# Mutating a minibinder against a tail fiber assembly protein

The target is a tail fiber assembly protein, a kind of protein that helps bacteriophages build their tail fibers. The site spans strands, helices and loops, including a proline-rich stretch, and the binder is a helical miniprotein of 78 residues.

Target sequence: MIYFSATTGGFYPQEWKEEYLATGSWPDDALLLTKKEQTKYWKHVPATGKMLGVMKGRPVWLDIPPLPAPHGDTLAALARRHRDAFIKTTDSITVIDYSIDDSPLTDTQRAELTATRAAYRAWPTVENWPRVELPELPQWLLIEAVNQGYIVPDWPPVV

Starting binder: MSKSFKIFLEFLEKIAKNLGEKARKRFEEAAEEVIEEAKKASPRDLLALFQYIYSQAGIKYFYFTDEFYEKMAIAESQ

Here is the predicted structure of the unmutated complex.
Amino acid sequence: MIYFSATTGGFYPQEWKEEYLATGSWPDDALLLTKKEQTKYWKHVPATGKMLGVMKGRPVWLDIPPLPAPHGDTLAALARRHRDAFIKTTDSITVIDYSIDDSPLTDTQRAELTATRAAYRAWPTVENWPRVELPELPQWLLIEAVNQGYIVPDWPPVV
Amino acid sequence: MSKSFKIFLEFLEKIAKNLGEKARKRFEEAAEEVIEEAKKASPRDLLALFQYIYSQAGIKYFYFTDEFYEKMAIAESQ
Repeated sequence: MIYFSATTGGFYPQEWKEEYLATGSWPDDALLLTKKEQTKYWKHVPATGKMLGVMKGRPVWLDIPPLPAPHGDTLAALARRHRDAFIKTTDSITVIDYSIDDSPLTDTQRAELTATRAAYRAWPTVENWPRVELPELPQWLLIEAVNQGYIVPDWPPVV
Repeated sequence: MSKSFKIFLEFLEKIAKNLGEKARKRFEEAAEEVIEEAKKASPRDLLALFQYIYSQAGIKYFYFTDEFYEKMAIAESQ
């Protein structure tokens, strides 16, 4: 014999009753399941897309509701981590003697590096941040950043 | 191992550590019943499997529900 509590959403075998009463854990609203209900719900793993619910004090299979969108503060924190990863990884490229194939960066490349890092630092101030794309990189800088260990993030998240 | 399944396992462990011996055994037994399905499940289906485990273990309420939902929502969005 299996009981169900709408308050807890849980199932309670009769053999647990003495233990739960002694500890004050037996639900006040426990209702005895019918034999059909017991077969349908007790020890029955939900089918894909379904979850256990309650209707009129009894168990029912319901569709799983959509997950809530991530909280904005959480997305902002992730976005800052992506910005910081770019800055940290490209720090090594800013050193005065950095070279590609034994040649120093050109003046143009140094200006692009500086401008790109400035764009990343300012990225949190752009409209609709944090659900906007990261600033674009010149191709040479993307290649060098990846060589230094930069991992291009998948950003922003798809809804 | 998927990111969502890793989160699922982490929360099962956190909850089990905070249960008394009998409740923990019931919780862990229910978790074992679904572990193979959970490996393949979407983040949404992992919520249903998590609730299943609670419903079978005679536990009064979910711990960490809001944190679990938030982490699953992030995993689904990525």

Every structure and binding effect described here is a computed prediction, not a measurement.

At the start, the binder's second helix reaches the target's Trp16, Glu19, Tyr20 and Lys43. Its third helix runs past target residues including Phe11, Val45, Met51 and Ile64, and its fourth lies along the target's Leu67, Pro70 and Thr74. Each trial mutates the best design so far, called the parent.

## Trial 1: serine 55 to phenylalanine, glycine 58 to valine

Phe55 and Val58 make predicted binding much weaker. In the binder's third helix, Ser55 shares a backbone hydrogen bond with the target's Phe11. Phenylalanine keeps it and also reaches the target's Gly9 and Leu52. In the following loop, valine keeps glycine's backbone bond to the target's Tyr20 and adds contact with Gly10 through Tyr12 and Trp16. The added bulk may crowd a close approach between the backbones.

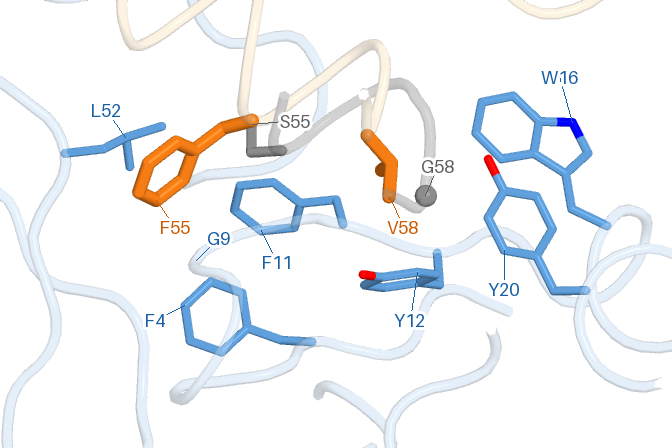
Serine 55 to phenylalanine and glycine 58 to valine near the target's Phe11 and Tyr20, with old side chains gray, new ones orange and target residues blue. These views use one predicted model apiece and draw its polar contacts as dashes; only those that persist from model to model count as bonds in the text.

## Trial 2: serine 55 to glutamine, isoleucine 74 to tyrosine

With Gln55 and Tyr74, binding is expected to fall far below the parent's. Glutamine adds a hydrogen bond to the target's Gly9 backbone, while the binder's Gln51 loses its packing against the target's Leu52. In the fourth helix, tyrosine keeps isoleucine's contact with the target's Pro70 but trades Thr74 for Leu75 and Pro157. Either larger side chain could be the poor fit.

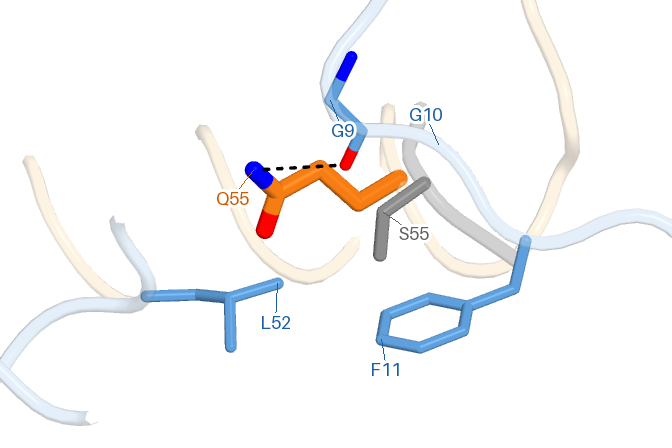
Serine 55 to glutamine beside the target's Gly9, Phe11 and Leu52.

## Trial 3: glycine 58 to leucine, glutamate 76 to methionine

Leu58 and Met76 leave a weaker predicted binder. Leucine lies against the target's Phe11, Tyr12, Trp16 and Tyr20, but the backbone bond to Tyr20 disappears. Methionine rests on the target's Leu67, as glutamate did. The lost bond makes position 58 the likelier cause, though it is not tested alone.

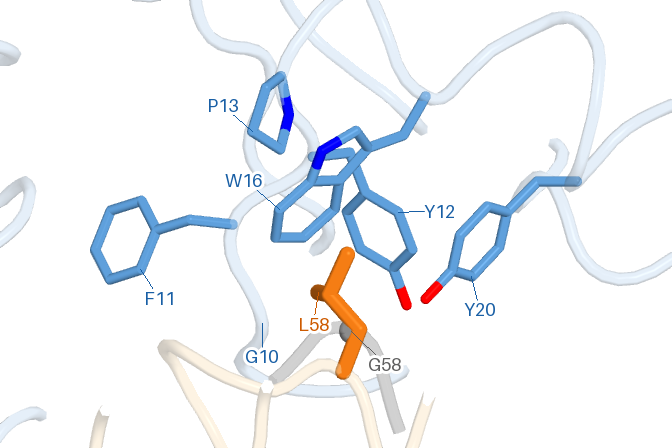
Glycine 58 to leucine among the target's Tyr12, Trp16 and Tyr20.

## Trial 4: arginine 26 to phenylalanine, alanine 73 to lysine

The change to Phe26 and Lys73 hurts modelled binding. The binder's Arg26 lies on the target's Trp16, forms a salt bridge with Glu19 and hydrogen bonds to Tyr20. Phenylalanine can only keep the Trp16 contact, and the binder's Gly58 also loses its bond to Tyr20. Lysine leans on the target's Leu67 and Pro68, which alanine only grazed, apparently without compensating.

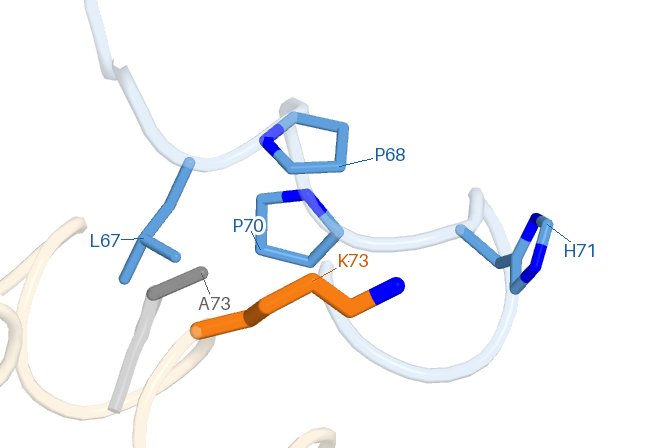
Alanine 73 to lysine near the target's Leu67, Pro68 and Pro70.

## Trial 5: tyrosine 69 to alanine, glutamate 70 to glutamine

Ala69 and Gln70 are together predicted to benefit binding. In the fourth helix, tyrosine only brushed the target's Leu67, whereas alanine sits against Pro68. Glutamine gives up glutamate's hydrogen bond to the target's Thr74, bonds to the backbone of Ala69 and His71, and contacts Pro70 and His71. Shedding a ring and a charge may help the helix settle against this loop. This design becomes the parent.

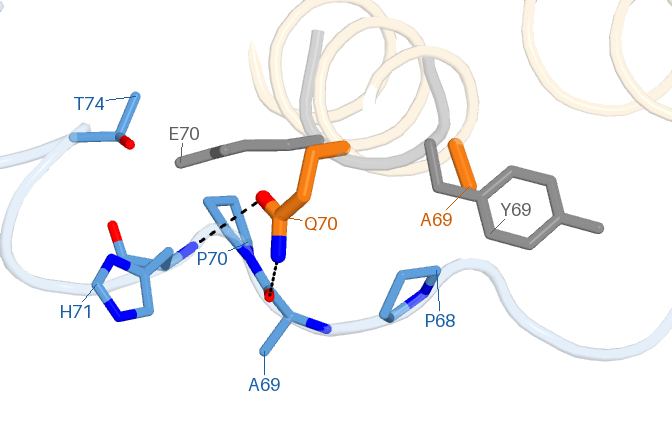
Tyrosine 69 to alanine and glutamate 70 to glutamine along the target's Pro68, Pro70 and His71.

## Trial 6: arginine 44 to isoleucine, isoleucine 74 to tyrosine

Predicted affinity is compromised with Ile44 and Tyr74. In the third helix, isoleucine keeps arginine's contact with the target's Ile64 and adds Leu67. At binder position 74, isoleucine nestled against the target's Pro70, Thr74 and Leu78, whereas tyrosine makes only glancing contacts. As in trial 2, the ring may suit this spot poorly.

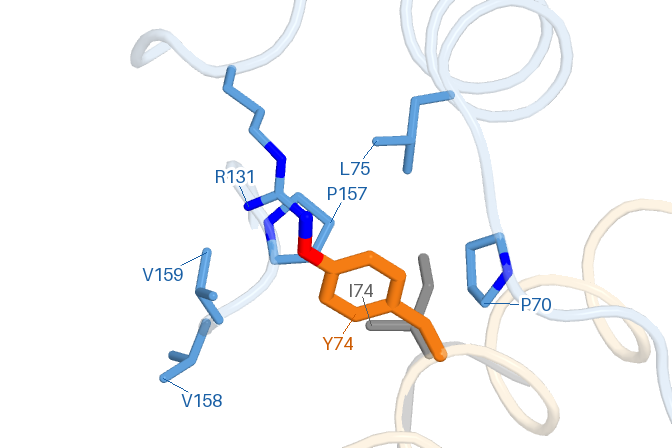
Isoleucine 74 to tyrosine near the target's Pro70, Val158 and Val159, with the old binder overlaid on the new pose.

## Trial 7: lysine 60 to arginine, glutamine 70 to methionine

Arg60 and Met70 make no real difference to predicted binding. Where lysine hardly reached the target, arginine hydrogen bonds to its Ser25 backbone. Methionine replaces glutamine's hydrogen bonds with a largely greasy contact that includes the target's Pro70, Leu75, Leu78 and Pro157, while the binder's Ile74 loses the target's Pro70 and Thr74. Gains and losses may cancel, and the parent stays.

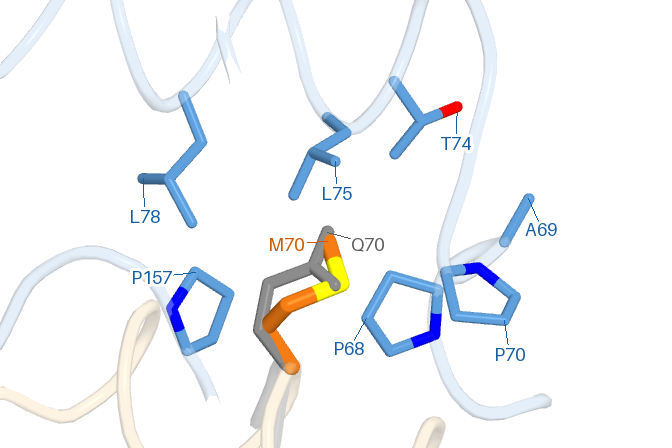
Glutamine 70 to methionine among the target's Pro70, Leu75 and Leu78, with the old binder overlaid on the new pose.

## Trial 8: lysine 22 to isoleucine, aspartate 45 to glutamate

With Ile22 and Glu45, binding is expected to stay about level. Isoleucine meets the target's Trp16, Glu19 and Tyr20, where lysine only skimmed Glu19, but the binder's Arg26 loses its salt bridge. The longer glutamate forfeits aspartate's contact with the target's Thr48 and its bond to the Gly49 backbone. Those interactions seem replaceable, though the mutations are not kept.

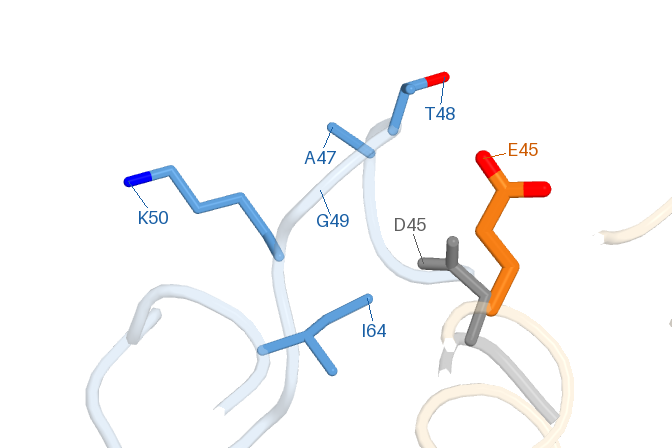
Aspartate 45 to glutamate near the target's Thr48 and Gly49.

## Trial 9: tyrosine 52 to tryptophan, glutamine 78 to glutamate

Trp52 and Glu78 leave a predicted binder about as good as the parent. Tryptophan covers the target's His44, Val45 and Pro46 as tyrosine did, adding Lys43 and a bond to the His44 backbone. The binder's Glu33, however, loses its salt bridge to that lysine. The binder's last residue stays peripheral. This loop appears to accept either ring, and the parent stays.

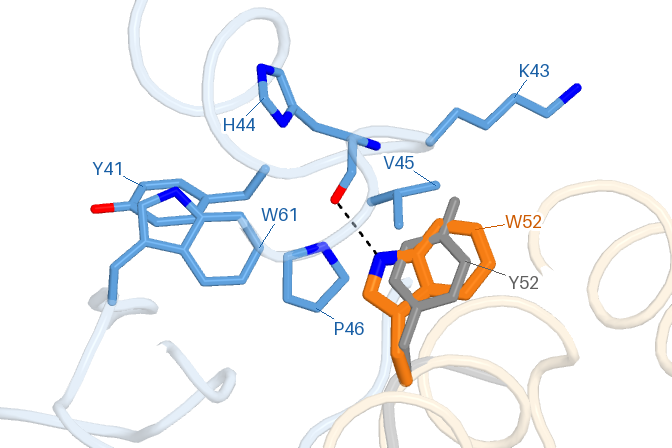
Tyrosine 52 to tryptophan against the target's Lys43 through Pro46.

## Trial 10: lysine 60 to histidine, serine 77 to alanine

The change to His60 and Ala77 is roughly neutral for modelled binding. Unlike lysine, histidine fits against the target's Tyr12, Tyr20 and Pro27 and bonds to the Ser25 backbone. Alanine loses serine's faint contacts with the target's Pro70 and Pro157. Again, new contacts from position 60 come with no evident gain, and neither mutation is kept.

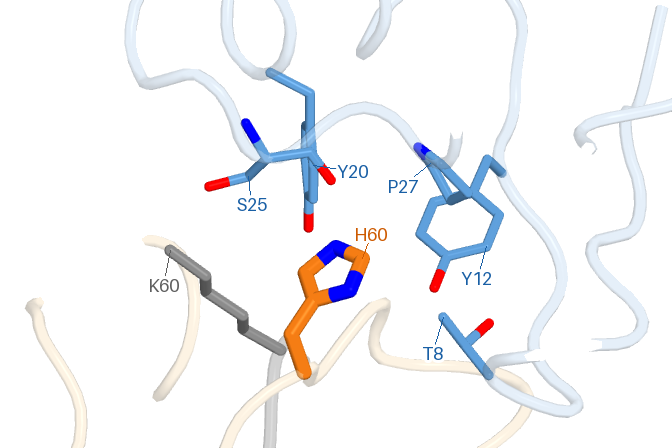
Lysine 60 to histidine near the target's Tyr12, Tyr20 and Ser25, with the old binder overlaid on the new pose.

## Trial 11: arginine 44 to methionine, alanine 48 to leucine

Met44 and Leu48 are predicted to be strongly detrimental. The variant cannot be placed reliably on the target, so its contacts are unknown. In the parent, Arg44 touches the target's Ile64 and Ala48 tucks against Met51 and Ile64. Leucine may need more room than that surface offers.

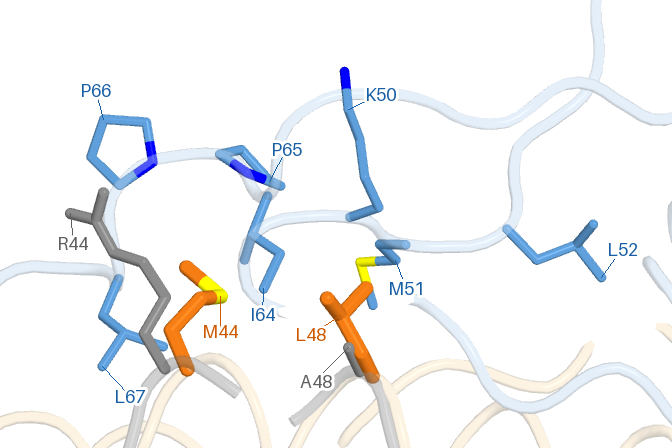
Arginine 44 to methionine and alanine 48 to leucine near the target's Met51 and Ile64, with the variant overlaid on the parent's pose.

## Trial 12: alanine 73 to glycine, serine 77 to alanine

Predicted affinity drops sharply with Gly73 and Ala77. Glycine loses alanine's contact with the target's Pro68, Ala77 makes no lasting contact, and the binder's Ile74 slips off the target's Pro70 and Thr74. Since Ala77 was tolerated in trial 10, suspicion falls on glycine, which removes a methyl group and tends to loosen helices.

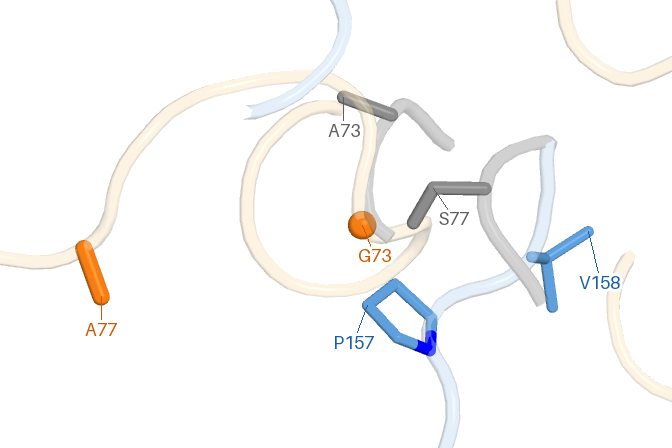
Alanine 73 to glycine and serine 77 to alanine, shown with the target's Pro157 and Val158 and the old binder overlaid on the new pose.

## Trial 13: arginine 44 to tyrosine, glycine 58 to alanine

Tyr44 and Ala58 make predicted binding weaker. Tyrosine contacts the target's Ile64 and Leu67, as isoleucine did at this position. Alanine touches the target's Tyr12, Trp16 and Tyr20 but lacks glycine's backbone bond to Tyr20. Even a methyl group may disturb this loop, although losing the arginine could also be responsible.

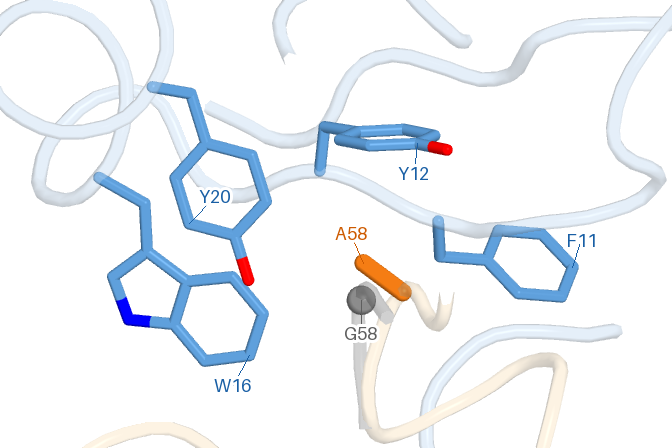
Glycine 58 to alanine near the target's Tyr12, Trp16 and Tyr20, with the old binder overlaid on the new pose.

## Trial 14: glutamate 33 to aspartate, phenylalanine 62 to arginine

With Asp33 and Arg62, binding is expected to rise above the parent's. In the second helix, the shorter aspartate preserves the salt bridge to the target's Lys43. In the binder's loop, phenylalanine simply rested on the target's Thr8, whereas arginine hydrogen bonds to the backbone of Thr8 and Gly9. Exposed backbone plausibly suits a hydrogen bond donor, though neither mutation is tested alone. This design becomes the parent.

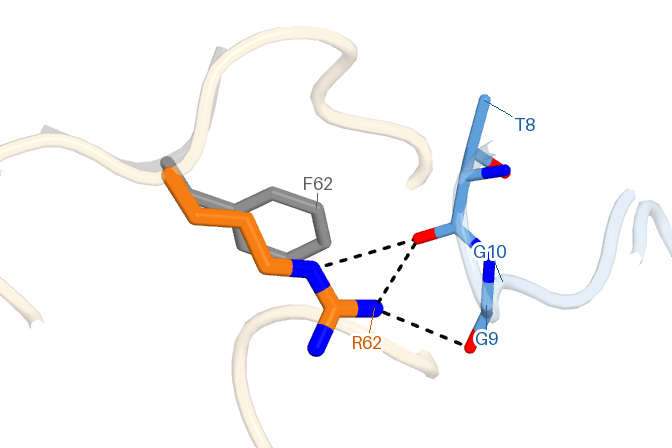
Phenylalanine 62 to arginine beside the target's Thr8 and Gly9.

## Trial 15: serine 55 to alanine, alanine 75 to valine

Ala55 and Val75 leave predicted binding about the same. Alanine keeps both of serine's interactions with the target's Phe11, and binder position 75 makes no sustained contact either way. Alongside trials 1 and 2, this suggests that small size matters more at 55 than a hydroxyl group. The parent stays.

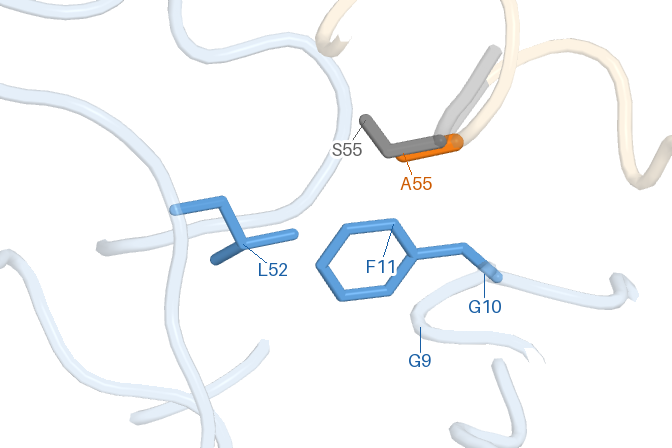
Serine 55 to alanine beside the target's Phe11.

## Trial 16: alanine 48 to tyrosine, glutamine 78 to isoleucine

The change to Tyr48 and Ile78 badly hurts modelled binding. Tyrosine keeps alanine's contacts with the target's Met51 and Ile64 and adds Pro65, but the binder's Asp45 and Gln51 lose their packing against the target's Thr48 and Met51, respectively. Position 78 remains marginal. The ring probably wedges the third helix away, in line with the suspected crowding in trial 11.

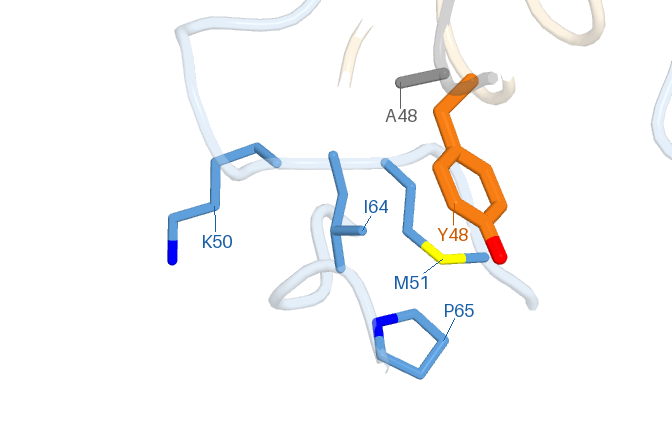
Alanine 48 to tyrosine against the target's Met51, Ile64 and Pro65.

## Trial 17: leucine 49 to phenylalanine, alanine 73 to glycine

Phe49 and Gly73 are predicted to be highly detrimental. Phenylalanine presses on the target's Val45 and Pro46, which leucine only grazed, while glycine loses alanine's contact with the target's Pro70. The binder shifts, and its Arg62 loses the bond to the target's Gly9. Gly73 is again a suspect, but the new ring could also drive the movement.

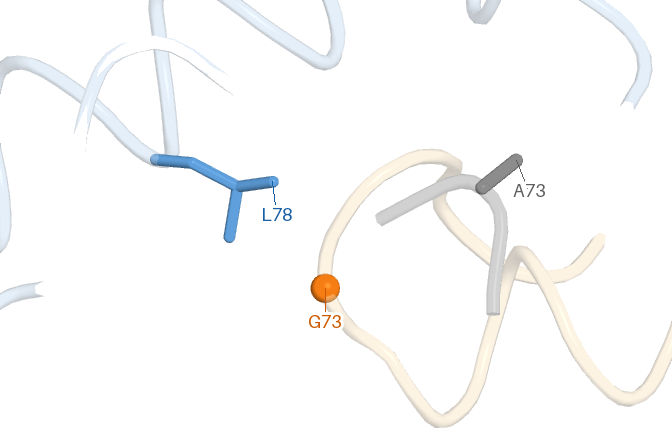
Alanine 73 to glycine, shown with the target's Leu78 and the old binder overlaid on the new pose.

## Trial 18: glutamine 56 to asparagine, glutamine 78 to histidine

Predicted affinity is essentially unaltered with Asn56 and His78. Asparagine retains glutamine's contact with the target's Trp42 and its bond to the Lys43 backbone, so the shorter amide seems to reach well enough. Histidine loses the faint contacts at the binder's tip. Neither mutation is kept.

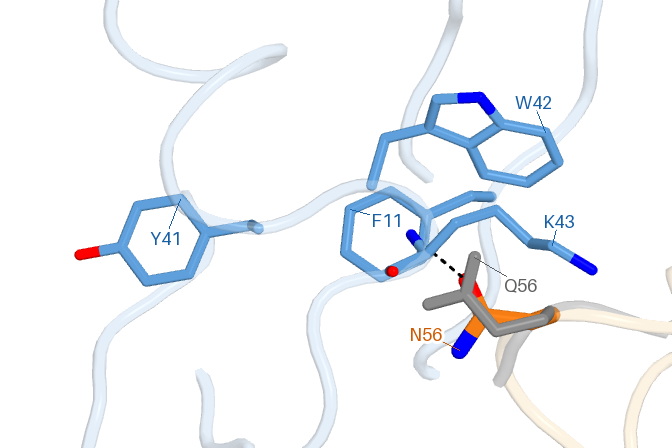
Glutamine 56 to asparagine beside the target's Trp42 and Lys43.

## The final design

The best design comes from trial 14. It carries glutamate 33 to aspartate, phenylalanine 62 to arginine, tyrosine 69 to alanine and glutamate 70 to glutamine. It is predicted to bind better than the starting binder, with a confidently modelled interface.

Final binder: MSKSFKIFLEFLEKIAKNLGEKARKRFEEAAEDVIEEAKKASPRDLLALFQYIYSQAGIKYRYFTDEFAQKMAIAESQ

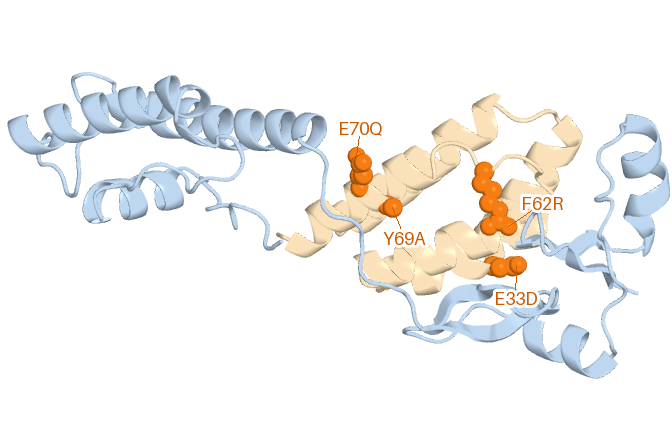
The final complex, with the target pale blue, the binder pale orange and side chains that differ from the start as orange spheres.

## What this target wants from a binder

Mutations came in pairs, so preferences at single positions are inferences. The predictions favor a close-fitting third helix and loop: alanine at binder position 48 against the target's Met51 and Ile64, serine or alanine at 55 against Phe11, and glycine at 58 beside Tyr20. An aromatic ring at 52 and an amide at 56 suit the target's stretch from Trp42 to Pro46.

Around this core, they favor the binder's Arg26 by the target's Trp16 and Glu19, an acid at 33 for the target's Lys43, and arginines at 44 and 62 that can bond to the target's backbone. Along the proline-rich loop, they favor binder alanines at 69 and 73, an uncharged glutamine or methionine at 70, and isoleucine at 74.

The predictions argue against bulk at binder positions 48 and 55, any tested side chain at 58, hydrophobic replacements at 44, glycine at 73 and tyrosine at 74. Extra contact alone is a poor guide, since several variants touch more of the target yet are predicted to bind less well.